# Mutating an antibody Fv against a Zunongwangia DUF86 protein

Target, a DUF86 domain-containing protein from unclassified Zunongwangia: MKNSLGYIQDMLEHISYIKDFLFDVSEEELSKNKEKEFAIIRSFEVIGEAGKKVDKHLKLKYPGIPWRKMAGFRDILIHDYDRVITEILWITATKELPPLKAQLLQIIEDES

Starting Fv: VH: QVQLTESGPGLVAPSQSLSITCTVSGFSLKLNDIHWVRQPPGKGLEWLVVIRQRGRPGYNSALKSRLSISKDNSKSQVFLKMNSLQTDDTAMYYCARPEGKPYWGQGTTLTVSS VL: DIELTQSPATLSVTPGDSVSLSCRASQSVGNRLHWYQQKSHESPRLLIKYATTLESGIPSRFSGSGSGTDFTLSINSVETEDFGMYFCQQDYSYPYTFGGGTKLEIK

A model of the two together, with the target as the first chain:
Amino acid sequence: MKNSLGYIQDMLEHISYIKDFLFDVSEEELSKNKEKEFAIIRSFEVIGEAGKKVDKHLKLKYPGIPWRKMAGFRDILIHDYDRVITEILWITATKELPPLKAQLLQIIEDES
Amino acid sequence: QVQLTESGPGLVAPSQSLSITCTVSGFSLKLNDIHWVRQPPGKGLEWLVVIRQRGRPGYNSALKSRLSISKDNSKSQVFLKMNSLQTDDTAMYYCARPEGKPYWGQGTTLTVSS
Amino acid sequence: DIELTQSPATLSVTPGDSVSLSCRASQSVGNRLHWYQQKSHESPRLLIKYATTLESGIPSRFSGSGSGTDFTLSINSVETEDFGMYFCQQDYSYPYTFGGGTKLEIK
Repeated sequence: MKNSLGYIQDMLEHISYIKDFLFDVSEEELSKNKEKEFAIIRSFEVIGEAGKKVDKHLKLKYPGIPWRKMAGFRDILIHDYDRVITEILWITATKELPPLKAQLLQIIEDES
Repeated sequence: QVQLTESGPGLVAPSQSLSITCTVSGFSLKLNDIHWVRQPPGKGLEWLVVIRQRGRPGYNSALKSRLSISKDNSKSQVFLKMNSLQTDDTAMYYCARPEGKPYWGQGTTLTVSS
Repeated sequence: DIELTQSPATLSVTPGDSVSLSCRASQSVGNRLHWYQQKSHESPRLLIKYATTLESGIPSRFSGSGSGTDFTLSINSVETEDFGMYFCQQDYSYPYTFGGGTKLEIK
């Protein structure tokens, strides 16, 4: 049974995968690479699922983290996959993940 | 306490190679990217390279042919190497962790002089 | 490379004055524009991240605005500790770049 810090570490690991997949990659280049798109989608699914498993008391301690938004995005990727387009993946990866990583790193530093 | 400390040779002759080490404490290199930035005397800041948490580098394209970077997670150390030094490589060299709460080292001065 | 042009190069003010520092990018960087302060013989210190977000521990007299290509750092009621250099930096695309800086000095 993994604890909440373990789930936070899983989220950070998959954020790092997405960052590597997109290093020096344009949105246009991503749109032409289904292999990268599928890999990014899978990492977003893990991020959302791990976030769901974080204890409620820890989530309440860090309300600035968009716990529900991450779970919602994971649900879209699984249940509404027909409407997932490169632009959504790109915006989420480039605009949403950097501040999320910063907040998750703060959790590790505070709680370790 | 989070801390980054640069160490290097101080003075090097032109055409030689440089090695600078960034030693970190209070956080894991497995979870954090480390960047190198330099500042020539009286001038602005120039980004050089990132070594990402997973170990892949990203180089300033203008300097890529002369730079290499590596790390040892177990020693909490990042290693920057620069070949073919010229006098205009004289600068303060900083390592930094800009993600999360940002931290910069104190910097180490490199003088390239014949 | 994305060039960041800061103006003015030097700003001479009296403590208590309010000032604005400009940073213009050669192409859009979205909100990936950050502001640093650097005092003599010190490492840079992050003030504003993502154009508008005040970094933890930075006084509220600092604020940032703008997006795309035009960005402003504002200091409301300058204090003596605020004198030094100010740099903008973009991390929108590699290579990351810094502006040339604005020197804030006492009149």

The site was largely helical, with charged K19, D20, K101 and E109 alongside hydrophobic L105 and the loop residue F23. Antibody residues are labelled heavy or light and numbered sequentially along each chain; unlabelled residues belong to the target. All structures and binding changes were computed by a model, not measured.

## CDR-H3, CDR-H1 and the light chain

Step 1 combined heavy K101→L, where the lysine grazed Q106, with light N31→D, which replaced a residue lacking steady contact. The variant ranked far below the starting sequence. It could not be placed reliably, leaving the cause unclear.

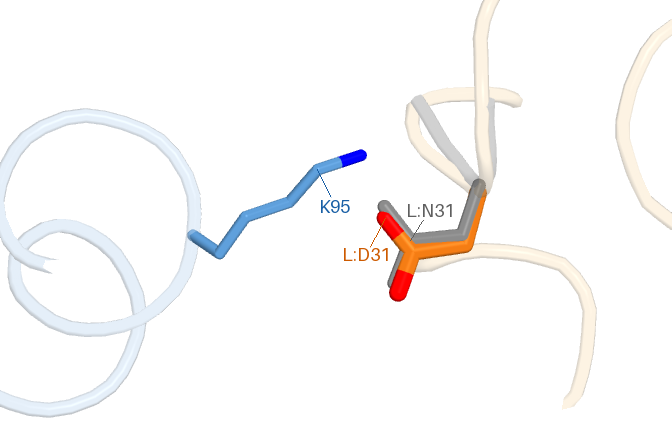
Light N31→D near K95, overlaid on the earlier pose, with the old side chain gray, the new orange and the target blue. The close-ups each come from a single predicted structure, whose polar contacts are dashed; only those that persist from model to model count as bonds in the text.

Step 2 made heavy N32→K and light Y50→R; the asparagine had brushed L105, and the tyrosine P98 and P99. Predicted binding was much weaker. No dependable pose emerged to show whether the added positive charges were responsible.

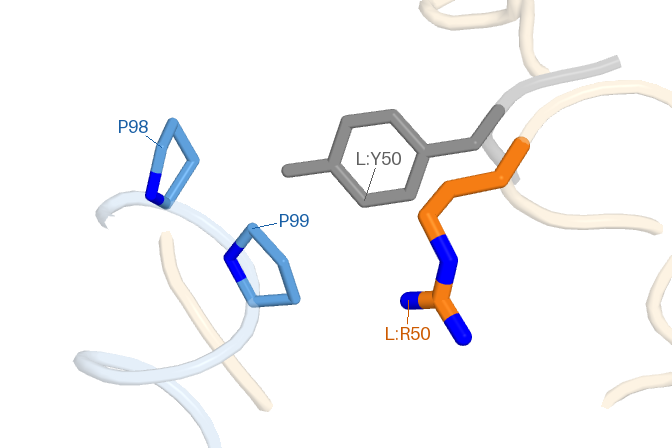
Light Y50→R beside P98 and P99, overlaid on the earlier pose.

In step 3, heavy R97→F replaced the salt-bridge partner of E109, and light Y50→F removed a hydroxyl near P98 and P99. The pair scored far below the start. The pose was uncertain, but losing the charge pair was a plausible cost.

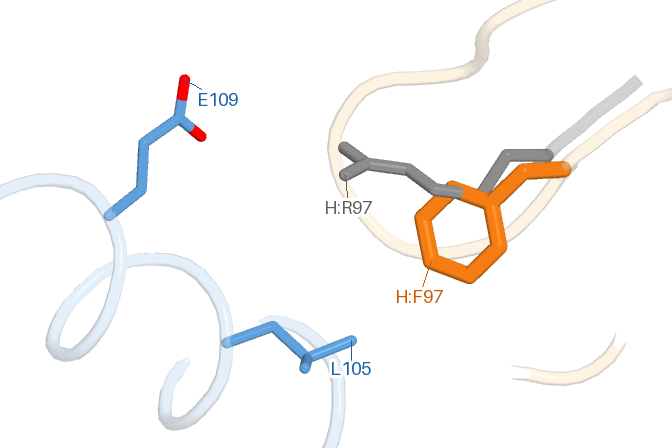
Heavy R97→F with L105 and E109.

## CDR-H2 and the CDR1 loops

Step 4 introduced heavy R52→E and heavy Q53→L. The arginine had bridged to D20, hydrogen-bonded to the K19 backbone and leaned on F23; the glutamine had touched S16 and hydrogen-bonded to K101. The design ranked far lower, with no trustworthy pose. Glutamate may have repelled D20, and leucine could not supply the hydrogen bond.

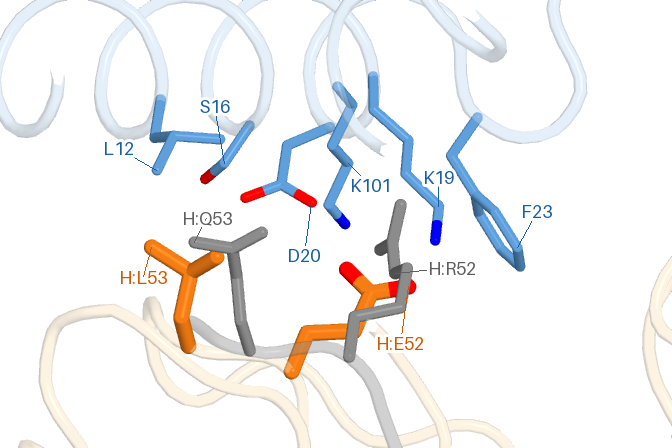
Heavy R52→E and Q53→L among S16, K19, D20, F23 and K101.

Step 5 paired heavy N32→Y, at the faint L105 contact, with heavy R52→M, at the arginine engaging K19, D20 and F23. The modelled interaction got much stronger, and this became the parent sequence. Tyrosine lay against L105 and hydrogen-bonded to E109, while methionine rested against K19 and F23. Better hydrophobic contact probably outweighed the lost salt bridges, including that of heavy R97 to E109, though neither mutation was tested alone.

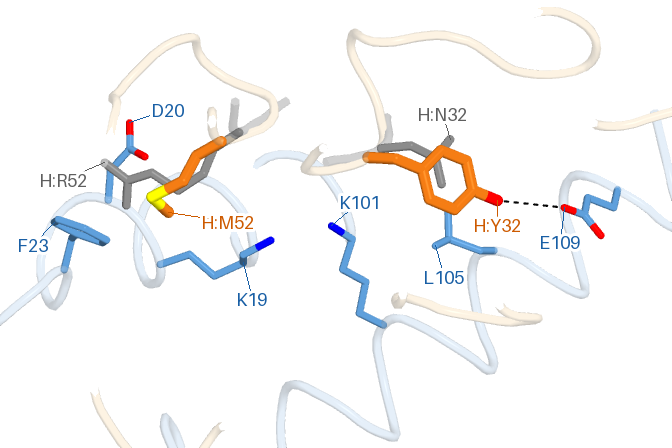
Heavy R52→M and N32→Y with K19, D20, F23, L105 and E109.

Step 6 tried heavy P57→T, at the fringe of F23, and light R32→K, where arginine touched P98 and hydrogen-bonded to the T94 backbone. The ranking hardly moved, so the parent sequence stayed. Threonine still skimmed F23, and lysine kept the hydrogen bond but left P98; heavy E99 also lost its packing against K101. Those losses were apparently minor or offset.

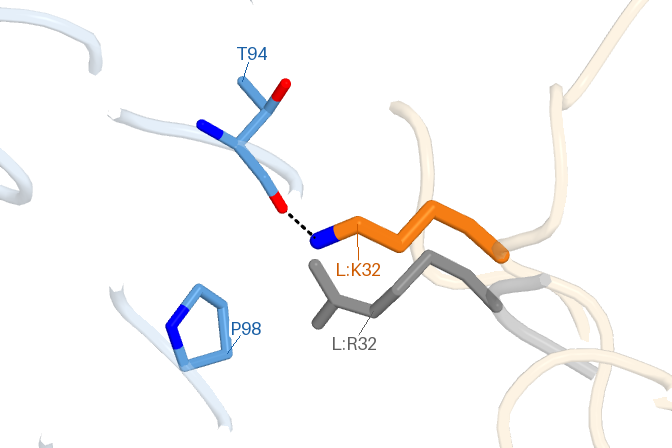
Light R32→K beside T94 and P98.

Step 7 changed two residues without steady target contacts, through heavy P98→G and light G30→D. It scored above the parent sequence and was carried forward. The aspartate formed a salt bridge with K95. The glycine made no steady contact, but neighbouring heavy R97 regained E109, perhaps through a more flexible CDR-H3. Either charge pair could have contributed.

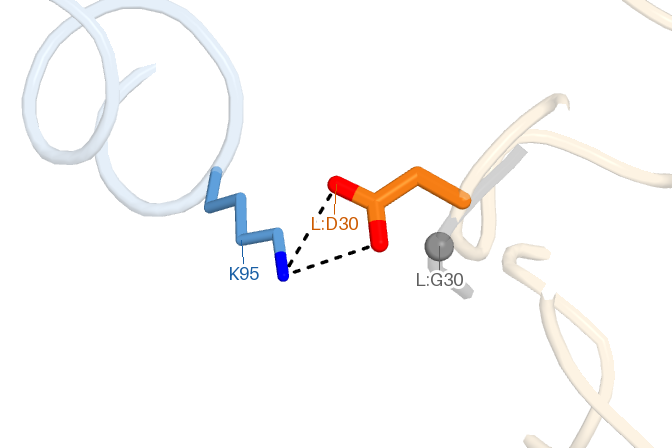
Light G30→D with K95.

Step 8 made heavy Q53→H, at the contact with S16 and K101, and heavy R56→K, where arginine lay against F23. The variant was predicted to bind much more weakly. Histidine hydrogen-bonded to S16 and K101, and lysine kept F23 while bonding to the D20 backbone. However, heavy L31 lost its packing with L105, as did heavy M52 and R54 with D20, suggesting a looser fit despite the new bonds.

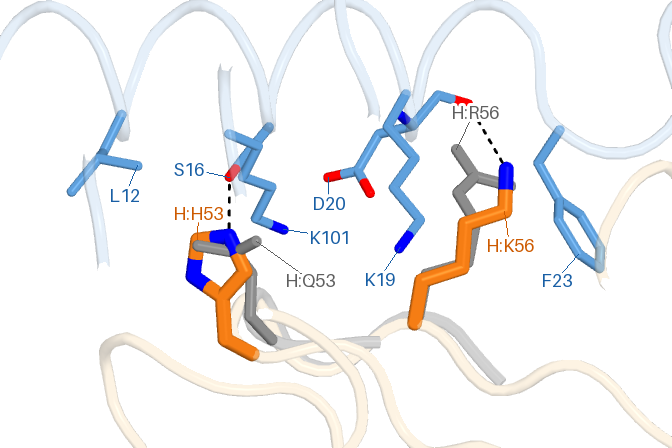
Heavy Q53→H and R56→K among S16, D20, F23 and K101.

In step 9, heavy P57→T and heavy G58→A altered two residues that skimmed F23. The design ranked higher and became the parent sequence. Both positions remained peripheral, but heavy R56 gained packing and a salt bridge with D20. Heavy R54 gave up its own bridge there, and heavy M52 lost contact with K19 and D20. The benefit was probably indirect, since replacing proline and glycine changes which shapes a loop prefers.

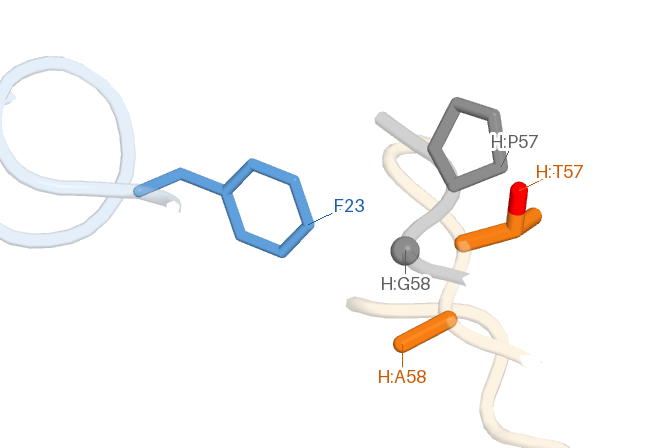
Heavy P57→T and G58→A near F23.

## The heavy loops around D20, K101 and E109

Step 10 combined heavy Y32→W, at the contact with L105 and E109, and heavy E99→P, where glutamate bridged K19 and K101. It scored far below the parent sequence. Tryptophan touched L105 and E109 without a hydrogen bond, and proline sat against K101 and L105. Packing seemed a poor substitute for the lost polar interactions.

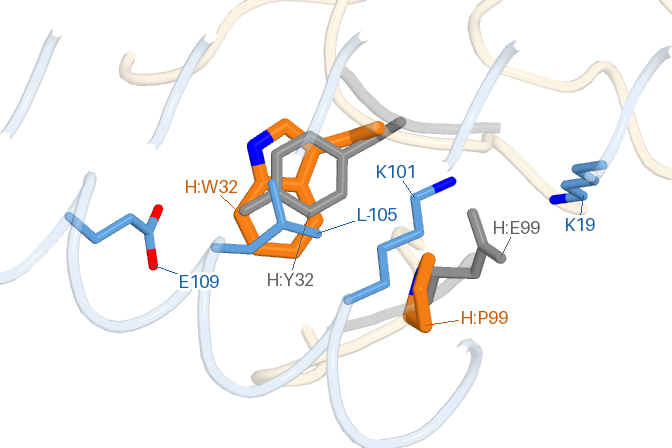
Heavy E99→P and Y32→W with K19, K101, L105 and E109.

Step 11 made heavy Q53→H and heavy R56→E; the glutamine had engaged S16 and K101, the arginine D20 and F23. The modelled interaction got much weaker. Histidine bonded to S16 but not K101, and glutamate put negative charge close to D20. Repulsion likely contributed, even though heavy R54 recovered its bridge to D20.

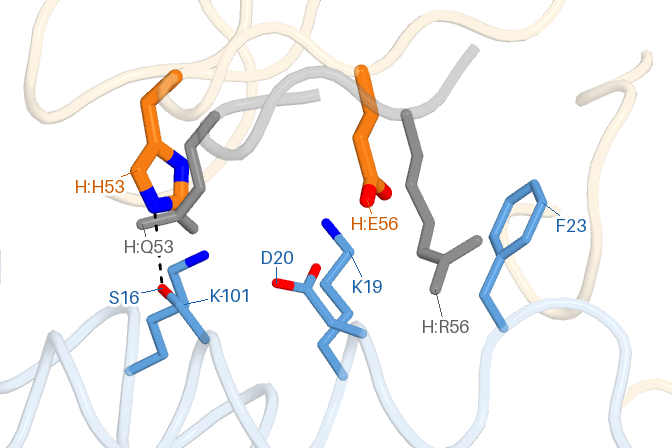
Heavy Q53→H and R56→E among S16, D20, F23 and K101.

Step 12 introduced heavy L31→F, where leucine grazed L12, K101, L105 and I108, and heavy Y32→R, at the L105 and E109 contact. The result ranked far lower. Phenylalanine settled against L12 and L105, while arginine kept L105 and formed a salt bridge with E109. These reasonable-looking contacts did not explain the drop.

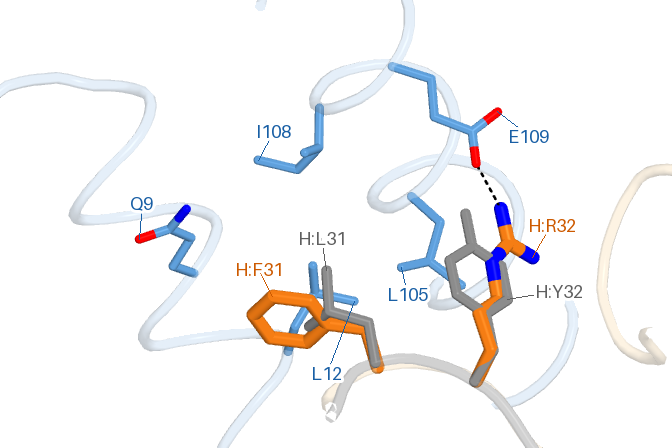
Heavy L31→F and Y32→R with L12, L105, I108 and E109.

In step 13, heavy L31→E changed the same loosely engaged leucine, and heavy R54→N shortened a side chain lying along S16, Y17 and D20. Predicted binding weakened sharply. Glutamate found no steady partner, and asparagine made only a hydrogen bond to D20. Losing the arginine's broad contact, or placing charge near a hydrophobic patch, could have been responsible.

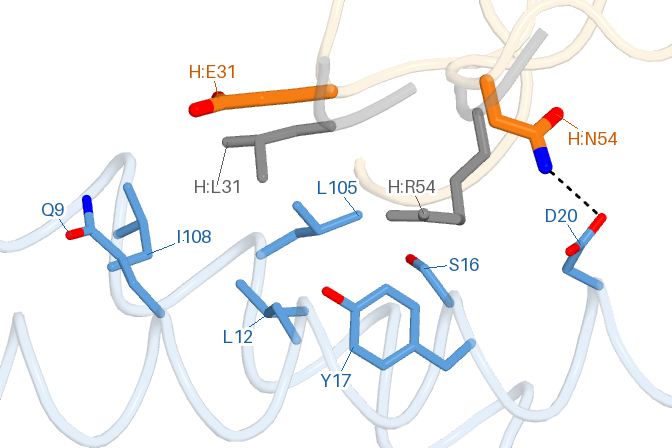
Heavy R54→N and L31→E among L12, S16, Y17, D20 and L105.

Step 14 paired heavy Y32→E, at the ring meeting L105 and E109, with light D30→E, at the partner of K95. The variant scored far below the parent sequence. The K95 bridge survived, and heavy E32 still touched L105 but sat close to E109. Repulsion between those two acids seemed the likelier cause.

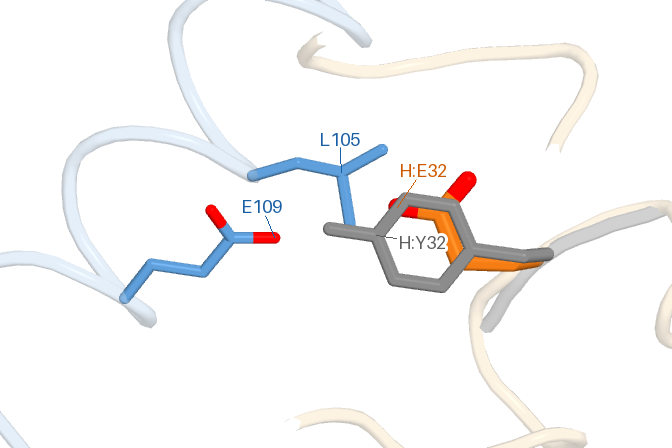
Heavy Y32→E beside L105 and E109.

Step 15 mutated both partners of E109, the hydrogen-bonding tyrosine and the bridging arginine, with heavy Y32→F and heavy R97→Q. It ranked far lower. Phenylalanine preserved the L105 contact, but neither new residue engaged E109. This suggested that polar contact with E109 mattered, without separating the hydroxyl's share from the arginine's.

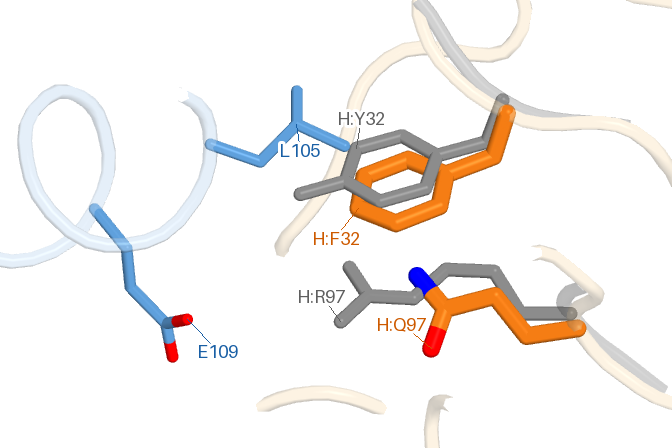
Heavy Y32→F and R97→Q with L105 and E109.

Step 16 made heavy R56→S, where arginine held D20 and F23, and heavy G100→S, where glycine brushed A102 and L105. The design was predicted to bind much more weakly. Heavy S100 met A102, while heavy S56 kept only F23. Serine was probably too short to reach D20, and the restored bridge from heavy R54 did not rescue the design; losing glycine in CDR-H3 may also have hurt.

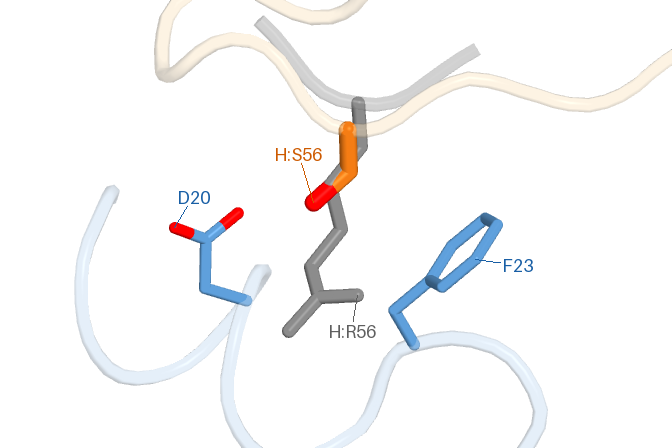
Heavy R56→S beside D20 and F23.

Step 17 combined heavy L31→K, at the edge of L12, K101, L105 and I108, with heavy Y32→R, at the contact with L105 and E109. The modelled interaction became far weaker. Arginine again touched L105 and bridged E109, but lysine only grazed Q9. Heavy E99 lost its bridge to K19 and light Y94 left F23, suggesting a wider disturbance.

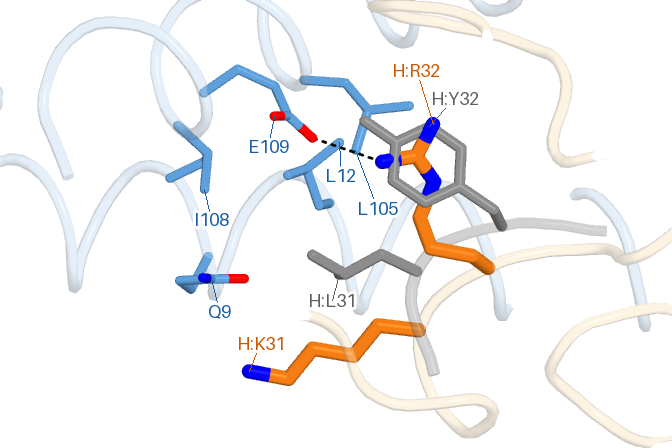
Heavy Y32→R and L31→K with Q9, L12, L105, I108 and E109.

## The whole interface

The best design came from step 9 and ranked far above the start. It carried heavy N32→Y, R52→M, P57→T, G58→A and P98→G, plus light G30→D.

Final Fv: VH: QVQLTESGPGLVAPSQSLSITCTVSGFSLKLYDIHWVRQPPGKGLEWLVVIMQRGRTAYNSALKSRLSISKDNSKSQVFLKMNSLQTDDTAMYYCARGEGKPYWGQGTTLTVSS VL: DIELTQSPATLSVTPGDSVSLSCRASQSVDNRLHWYQQKSHESPRLLIKYATTLESGIPSRFSGSGSGTDFTLSINSVETEDFGMYFCQQDYSYPYTFGGGTKLEIK

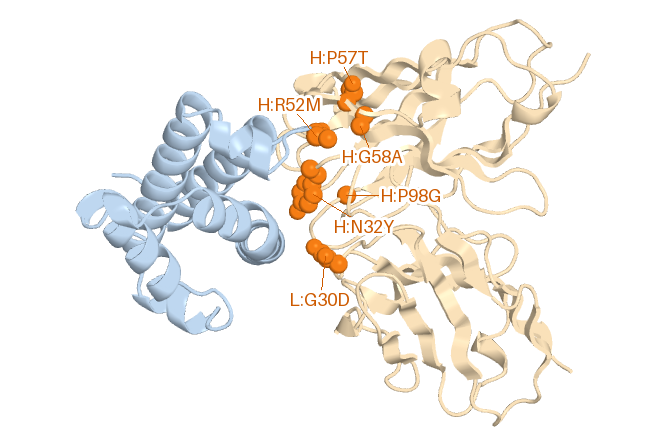
The final complex, with the target pale blue, the binder pale orange and side chains that differ from the start as orange spheres.

Because mutations came in pairs, preferences at single positions remained inferences. The predictions favored complementary charges: acids at heavy 33 for K19, heavy 99 for K19 and K101, and light 30 for K95, with arginines at heavy 56 for D20 and heavy 97 for E109. They favored tyrosine at heavy 32, offering a ring to L105 and a hydroxyl to E109, and heavy M52 and light Y94 as hydrophobic cover for F23. Heavy Q53 supplied a neutral hydrogen-bond partner for K101, and heavy R54 a long side chain across S16, Y17 and D20.

The predictions disfavored designs that put acids beside D20 or E109, shortened heavy R54 or R56, removed the charge of heavy R97 or E99, or replaced heavy L31, Y32 or Q53, even when the replacement made new contacts.